User: The target is a bacterial DNA-binding transcriptional regulator of the ArsR family.

Target sequence: MRPLLHPSIEDITVEGLLHALSDPVRVSMFVDIVAQACPQNCSNFLVVSDRAIPKSTLSQHFKILREAGLIRSERHGVEMQNVSRCTEVDERFPGLIRAILVAHGIQSKDEARAKKSAAKKSAKRAGGAGP

Starting minibinder: DDDDRERQAIIFEKKGKEYRFTFPPNFDYGNPAAGAAAVVAADGASEEEIEAALAKSPFRRRLYRDYLRAQQ

Here is the predicted structure of the unmutated complex.
């Protein structure tokens, strides 16, 4: 059975955090985890839409979050139990994670508006010629 | 690998109770639609308390409700 690798707070890096949160599924996952454990206002239901890129297994997503220092994991029987490290990360890098999650929320809203606009333009183009 | 067979769970605390939200084995965050159900356990918690504990995660609350519907 492979050991669980958790960086110490001093070994958590900006690059590691950015890599862990570069996948929109993992961002949504972490927002969901944080919504329960931390008083951050980043709990939104962003990503479980159809914007899927090549999918990793659930355990792979948790592994990436764990090795970046965003969660702590413990094996309990056949269950892997995961707890947020958001307070530790915020202590190490104040505001960094919140800024990423807020920015991701803005991006998701922009994409939703672009979809509405594109659908409207497609309907307009079907009824007439552009300039 | 044995890690791929383990059930992933999120542990969190609300109002002095510890909750354990356990994902189904092949859950896909990218497409959590039909068939995805999650088990939530907390000693002595009613269904109403569990739903309230998930209030800040509409996503997980929906998965829990889907589990309850599948039990009926």
């Amino acid at each position: 059975m492979r050991p669980l690798l958790h960086p110490s707070i001093e070994d958590i890096t900006v690059e590691g955090l950015l890599h862990a949160l570069s996948d929109p599924v993992r961002v949504s996952m972490f927002v969901d985890i944080v919504a329960q454990a931390c008083p951050q206002n980043c709990s939104n239901f962003l990503v479980v839409s159809d914007r899927a890129i090549p999918k990793s297994t659930l355990s792979q997503h948790f592994k990436i979050l764990r090795e970046a220092g965003l969660i702590r994991s413990e094996r309990h029987g056949v269950e892997m139990q995961n707890v947020s490290r958001c307070t530790e990360v915020d202590e190490r890098f104040p505001g960094l994670i919140r800024a990423i999650l807020v920015a991701h929320g803005i991006q998701s809203k922009d994409e939703a508006r672009a979809k509405k606009s594109a659908a409207k333009k497609s309907a307009k183009r079907a009824g007439g010629a552009g300039p | 690998d044995d890690d791929d067979r383990e059930r992933q769970a999120i542990i969190f605390e609300k109002k002095g109770k510890e909750y354990r939200f356990t994902f189904p084995p092949n859950f896909d965050y990218g497409n959590p639609a039909a068939g995805a159900a999650a088990v939530v356990a907390a000693d002595g918690a009613s269904e109403e308390e569990i739903e309230a504990a998930l209030a800040k995660s509409p996503f997980r609350r929906r998965l829990y409700r889907d589990y309850l519907r599948a039990q009926q």

All structures and effects on binding here are computed predictions rather than measurements.

What happens on changing the binder's isoleucine 11 to glutamine?

Expert: The mutant is a large predicted loss. Ile11, in the binder's first strand, rests against target Gln81 and Val83 and pairs its backbone with Asn82. With glutamine, the binder cannot be placed reliably, suggesting that a nonpolar, strand-favoring side chain supports this pairing. The starting sequence remains the working design.

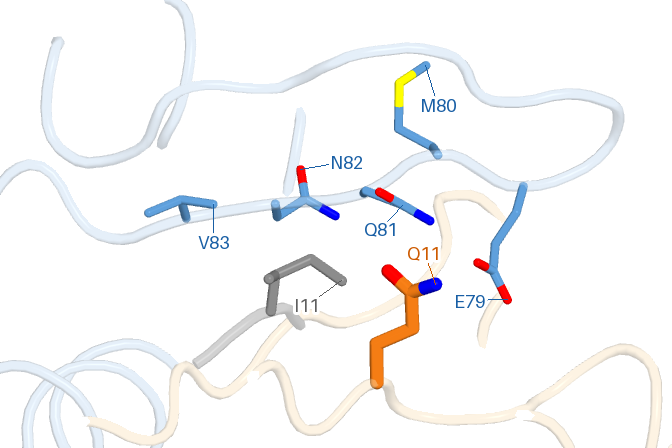
Isoleucine 11 (gray) to glutamine (orange), overlaid on the earlier pose, with target residues Glu79 to Val83 in blue. In every panel, a dashed line is a polar contact in that particular model; a bond that most other predictions lack is treated as absent in the text.

User: What about serine 57 to alanine?

Expert: The calculation strongly disfavors it. Ser57, in a binder loop, hydrogen-bonds to target Asp32. Alanine has no hydroxyl to offer that carboxylate, which may be why no dependable binding arrangement emerges.

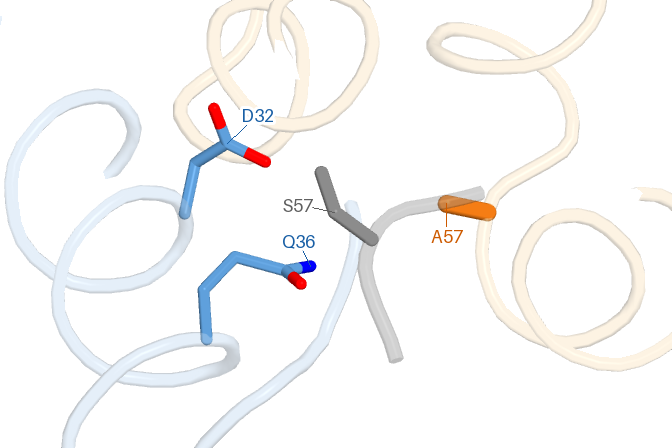
Serine 57 to alanine, overlaid on the earlier pose, with target Asp32 and Gln36.

User: And alanine 9 to serine with proline 24 to tyrosine?

Expert: This is a poorer predicted binder. Binder Ala9 touches target Glu79 and Gln81 and pairs its backbone with Met80 and Asn82, while binder Pro24 lies in a loop without lasting target contact. The mutant's placement is uncertain, and either substitution could be responsible.

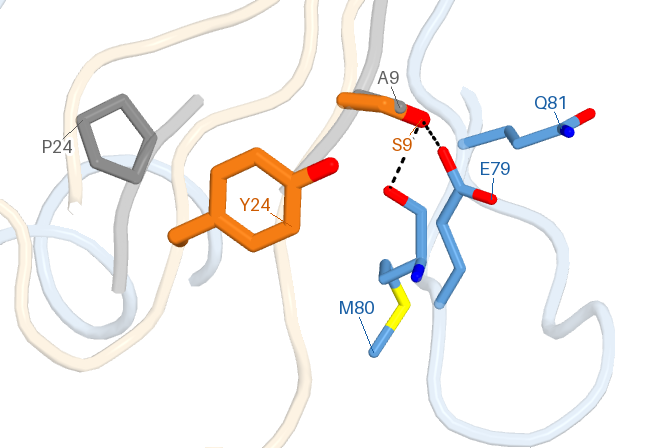
Alanine 9 to serine and proline 24 to tyrosine, with target Glu79, Met80 and Gln81.

User: How does aspartate 4 to asparagine fare?

Expert: The score is essentially unchanged. Asp4, in the binder's opening loop, hydrogen-bonds to target Ser59, whereas asparagine only grazes Thr57. That bond appears dispensable, but the working design keeps aspartate.

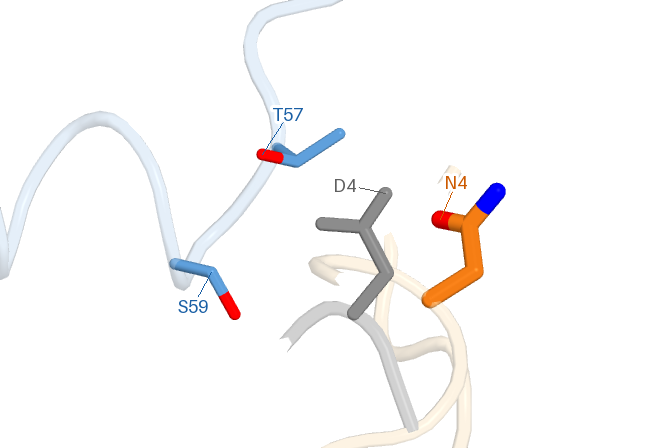
Aspartate 4 to asparagine, with target Thr57 and Ser59.

User: What of aspartate 28 to glutamine with serine 57 to proline?

Expert: The pair is far inferior by the score. Binder loop residue Asp28 originally lies against target Lys55, and the mutant has no well-defined position. Proline, like alanine, removes the hydroxyl that bonds to target Asp32. That could be enough to explain the result, though Gln28 may contribute.

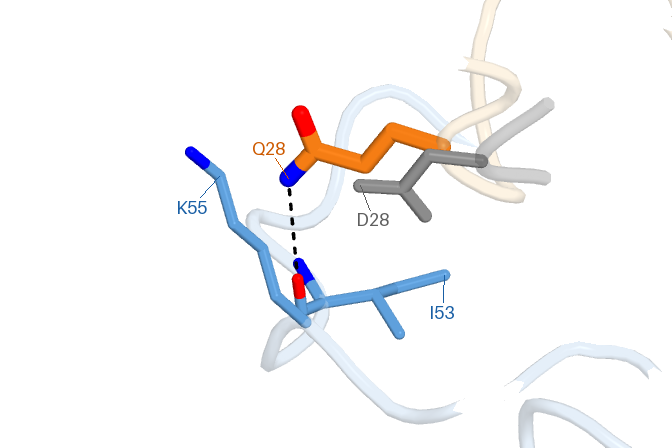
Aspartate 28 to glutamine, with target Ile53 and Lys55.

User: What does arginine 20 to tyrosine do?

Expert: It brings a predicted loss. Arg20, on the binder's second strand, forms a salt bridge with target Glu79. Neutral tyrosine cannot replace that charge pairing, a plausible reason why the modelled complex becomes uncertain.

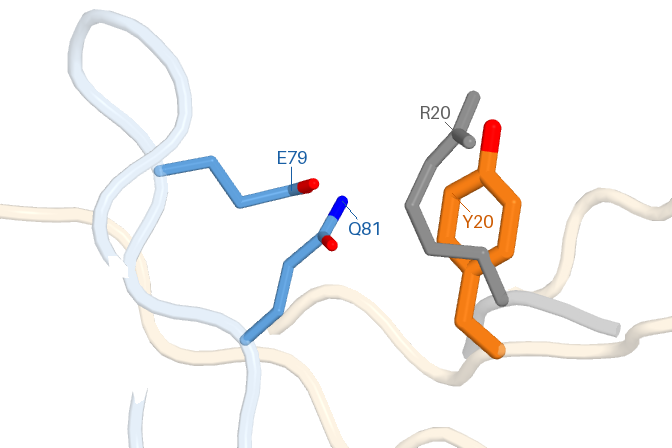
Arginine 20 to tyrosine, with target Glu79 and Gln81.

User: And glutamate 6 to tyrosine with phenylalanine 59 to leucine?

Expert: This is a much better predicted binder and becomes the working design. Binder loop residue Glu6 touches target Val78 and forms a salt bridge with Arg75. Tyrosine gives up the bridge but lies against Arg75, Val78, Glu79 and Met80, so its broad ring may cover this patch better. In the binder's second helix, Phe59 touches target Val48, while Leu59 has no consistent partner.

Elsewhere, binder Asp2 gains a salt bridge with target Arg2, binder Asp3 meets target Met80, and binder Ala9 leaves target Glu79. Neither substitution can take sole credit.

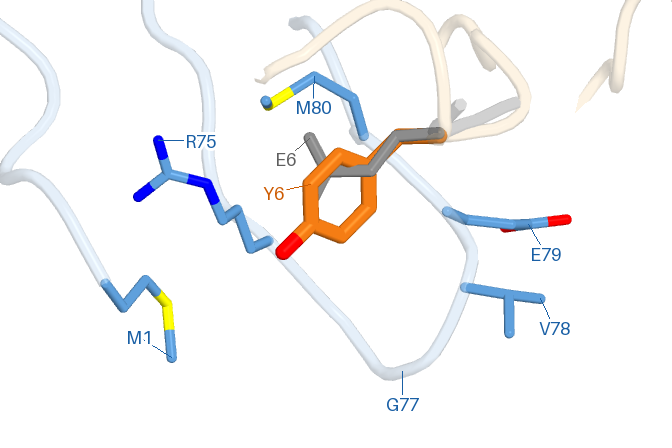
Glutamate 6 to tyrosine, with target Arg75, Val78, Glu79 and Met80.

User: How about arginine 20 to tyrosine with tyrosine 29 to leucine?

Expert: The calculation disfavors this mutant. Binder position 20 trades its salt bridge with target Glu79 for contact with Gln81. Binder loop residue Tyr29 touches target Val25, Met29 and Leu58 and hydrogen-bonds to Asp32, whereas leucine meets Leu58 and His61. Binder Thr22 also settles against target Glu79. Losing bonds to both acidic residues may be costly, but Tyr20 alone is already disfavored in the starting design, so the effect of Leu29 is unclear.

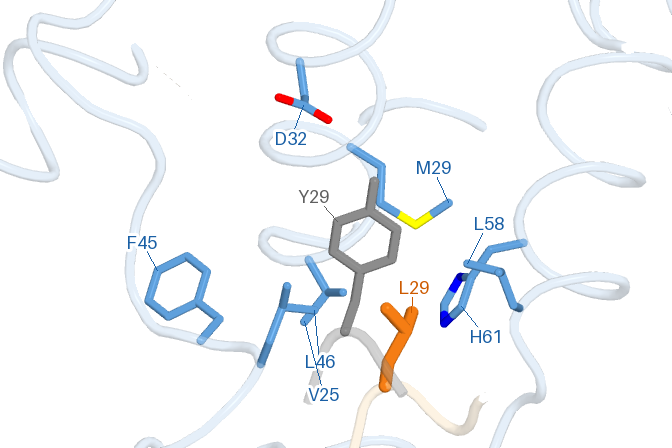
Tyrosine 29 to leucine, with target Val25, Met29, Asp32, Leu58 and His61.

User: What comes of lysine 56 to proline?

Expert: It is neither favored nor disfavored. Both residues meet target Ala35 from a binder loop, so this contact seems not to need a positive charge. Lysine stays.

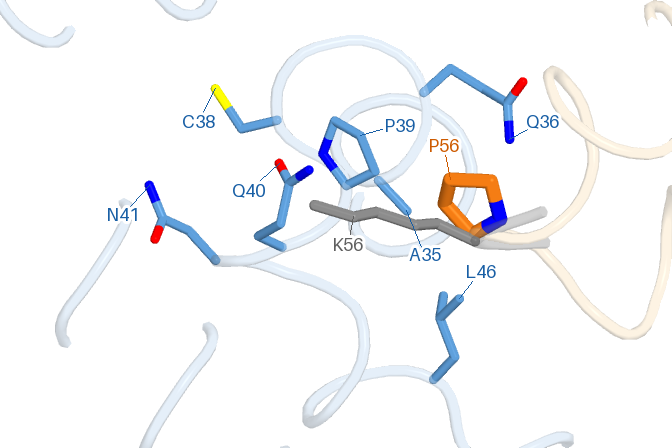
Lysine 56 to proline, with target Ala35, Gln36 and Pro39.

User: And phenylalanine 12 to aspartate with threonine 22 to lysine?

Expert: The predicted loss is large. On the binder's strands, Phe12 rests against target Gln36 and Thr22 hydrogen-bonds to target Glu79. The mutant cannot be positioned with any certainty. Aspartate removes an aromatic surface and generally suits strands poorly, while lysine may be too long to preserve threonine's bond, but their effects cannot be separated.

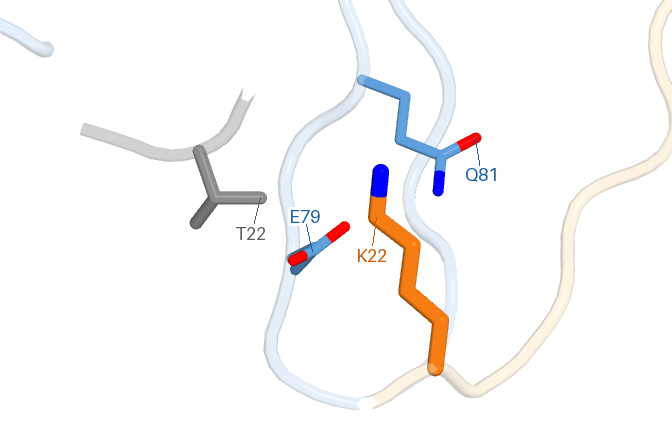
Threonine 22 to lysine, overlaid on the earlier pose, with target Glu79 and Gln81.

User: What about arginine 60 to phenylalanine?

Expert: It is favored by the calculation and enters the working design. Arg60, in the binder's second helix, touches target Asp32 and Gln36, making a salt bridge with Asp32 and a hydrogen bond to its backbone. Phenylalanine meets the same residues without those bonds.

Binder Lys14, Tyr29 and Ser57 gain packing against target Gln36, Ser28 and Asp32, respectively, while binder Asp2 loses its bridge to target Arg2. The ring may allow a closer fit that outweighs the lost charge pairing.

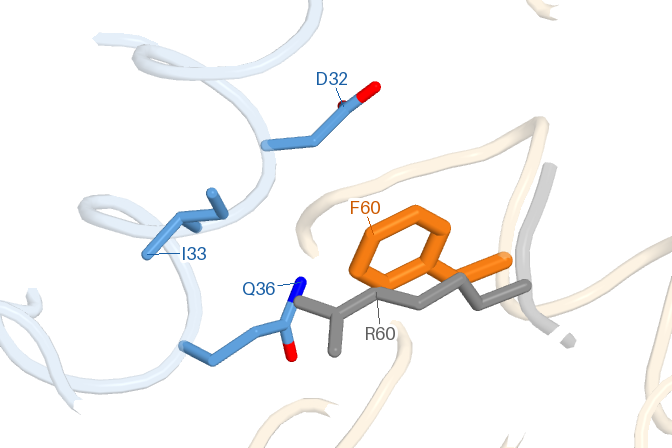
Arginine 60 to phenylalanine, with target Asp32, Ile33 and Gln36.

User: How do serine 46 to aspartate and leucine 59 to phenylalanine fare together?

Expert: They score about level with the working design, and neither is kept. Binder loop position 46 has no regular target partner with either residue. Binder Phe59 presses against target Asp32, which Leu59 only brushes, while binder Ser57 loses its packing there.

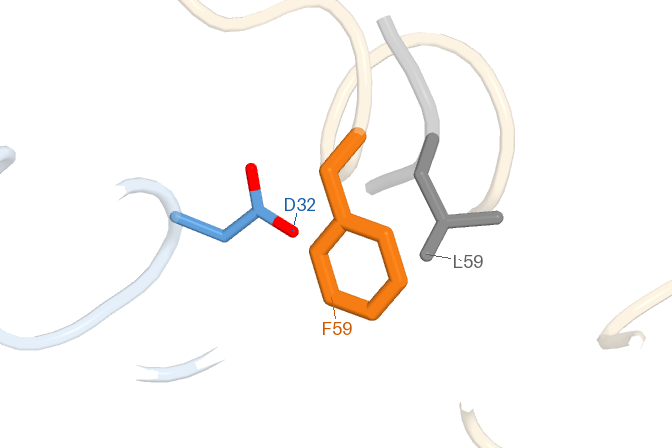
Leucine 59 to phenylalanine, with target Asp32.

User: And leucine 59 to phenylalanine alone?

Expert: That is inferior by the score, so leucine stays. Again binder Phe59 gains packing on target Asp32 as binder Ser57 loses it, perhaps through crowding. The comparison suggests that Asp46 offsets this cost in the double mutant, though the contacts do not explain how.

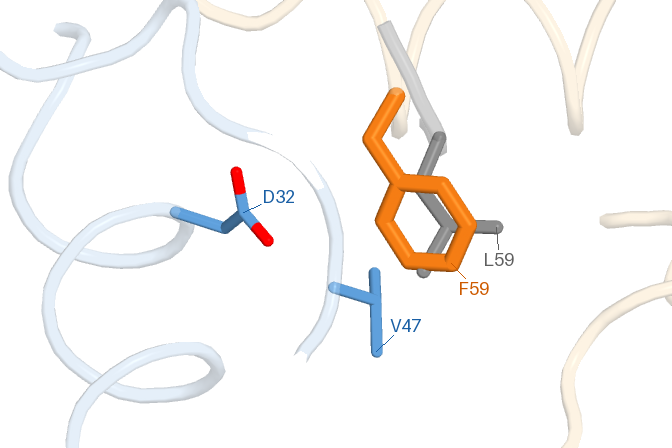
Leucine 59 to phenylalanine, with target Asp32 and Val47.

User: What does glutamate 13 to proline do?

Expert: It makes a far poorer predicted binder. Binder Glu13 only skims target Gln36, yet the mutant has no reliable placement. Proline lacks a backbone amide hydrogen and restricts the chain's shape, so it probably distorts the first strand, which pairs with the target.

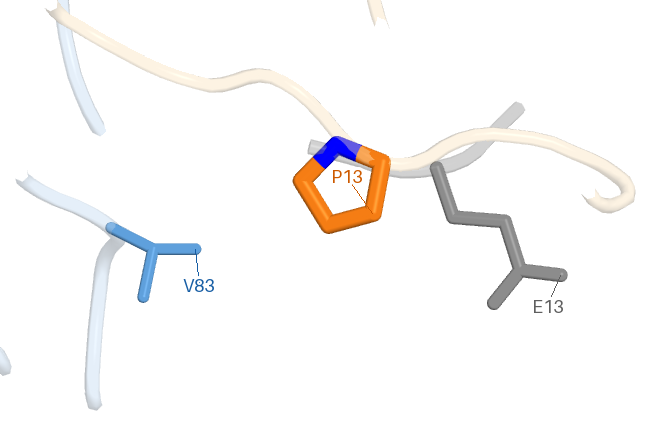
Glutamate 13 to proline, with target Val83.

User: What of lysine 14 to histidine with phenylalanine 60 to isoleucine?

Expert: Together they give a predicted loss. Binder Lys14, on the first strand, lies against target Gln36, which histidine hardly reaches. Binder Ile60 keeps the contact with target Asp32 but drops Gln36. Binder Ile11 also loses target Val83, and binder Ser57 loses its hydrogen bond and packing with target Asp32. Poorer coverage around Gln36 may loosen the interface, through either substitution or both.

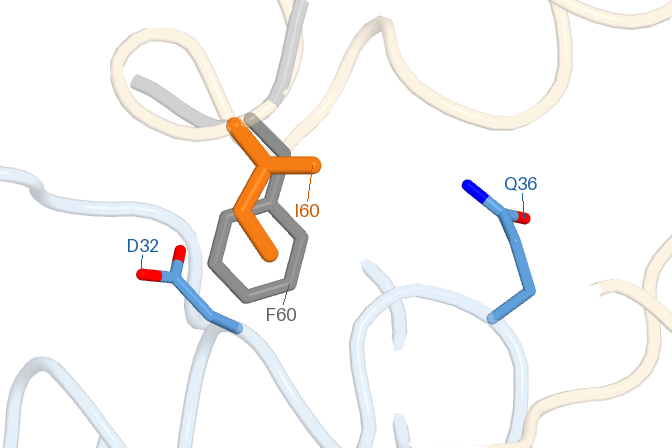
Phenylalanine 60 to isoleucine, with target Asp32 and Gln36.

User: And lysine 56 to proline in the current working design?

Expert: The calculation again shows no clear preference, and lysine stays. Binder Lys56 now touches target Ala35 and Pro39, while proline keeps only Ala35. Binder Asp4 gains packing on target Thr57 and binder Lys14 a hydrogen bond to target Gln36, which may compensate.

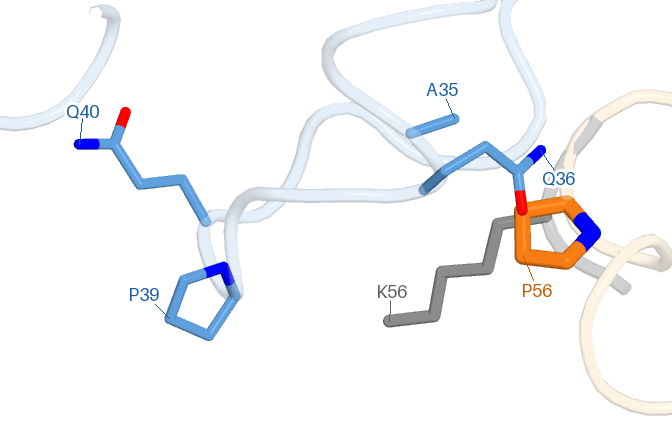
Lysine 56 to proline, with target Ala35, Gln36, Pro39 and Gln40.

User: Which design is best overall, and what does this target want from a binder?

Expert: The best carries glutamate 6 to tyrosine, phenylalanine 59 to leucine and arginine 60 to phenylalanine. It is a far better predicted binder than the start, with a confidently modelled interface.

Final sequence: DDDDRYRQAIIFEKKGKEYRFTFPPNFDYGNPAAGAAAVVAADGASEEEIEAALAKSPLFRRLYRDYLRAQQ

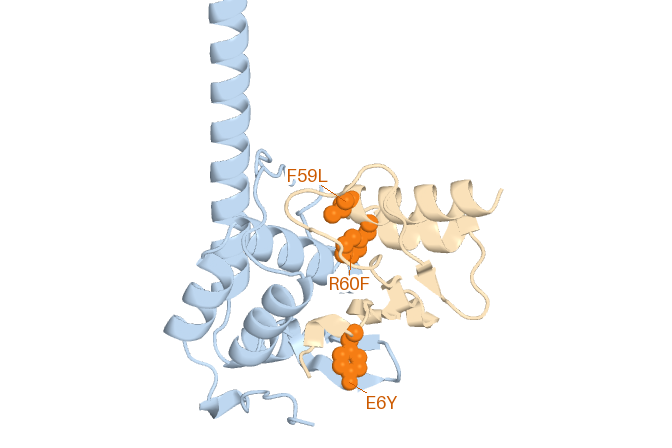
The final complex, with the target pale blue, the binder pale orange and side chains that differ from the start as orange spheres.

The predictions favor a binder strand whose positions 7, 9 and 11 pair with the backbone of target Val78, Met80 and Asn82, with nonpolar isoleucine at 11. Nearby, they favor positively charged Arg20 facing target Glu79. Binder Tyr6 covers the patch around target Arg75, though its gain is seen only together with Leu59. Binder Gln8, Ile10, Phe23 and Phe27 cover target Ile33, Leu58 and Phe62 between them, but no mutant tests these positions.

Around target Asp32 and Gln36, the favored binder has serine's hydroxyl at 57, an aromatic ring at 60 and leucine over phenylalanine at 59. Support for keeping binder Ala9, Phe12, Lys14, Thr22 and Tyr29 comes only from double mutants, while positions 4 and 56 tolerate the substitutions tried.

The predictions argue against putting glutamine at 11 or proline at 13 in the pairing strand, removing the hydroxyl at 57, or trading the salt bridge at 20 for tyrosine.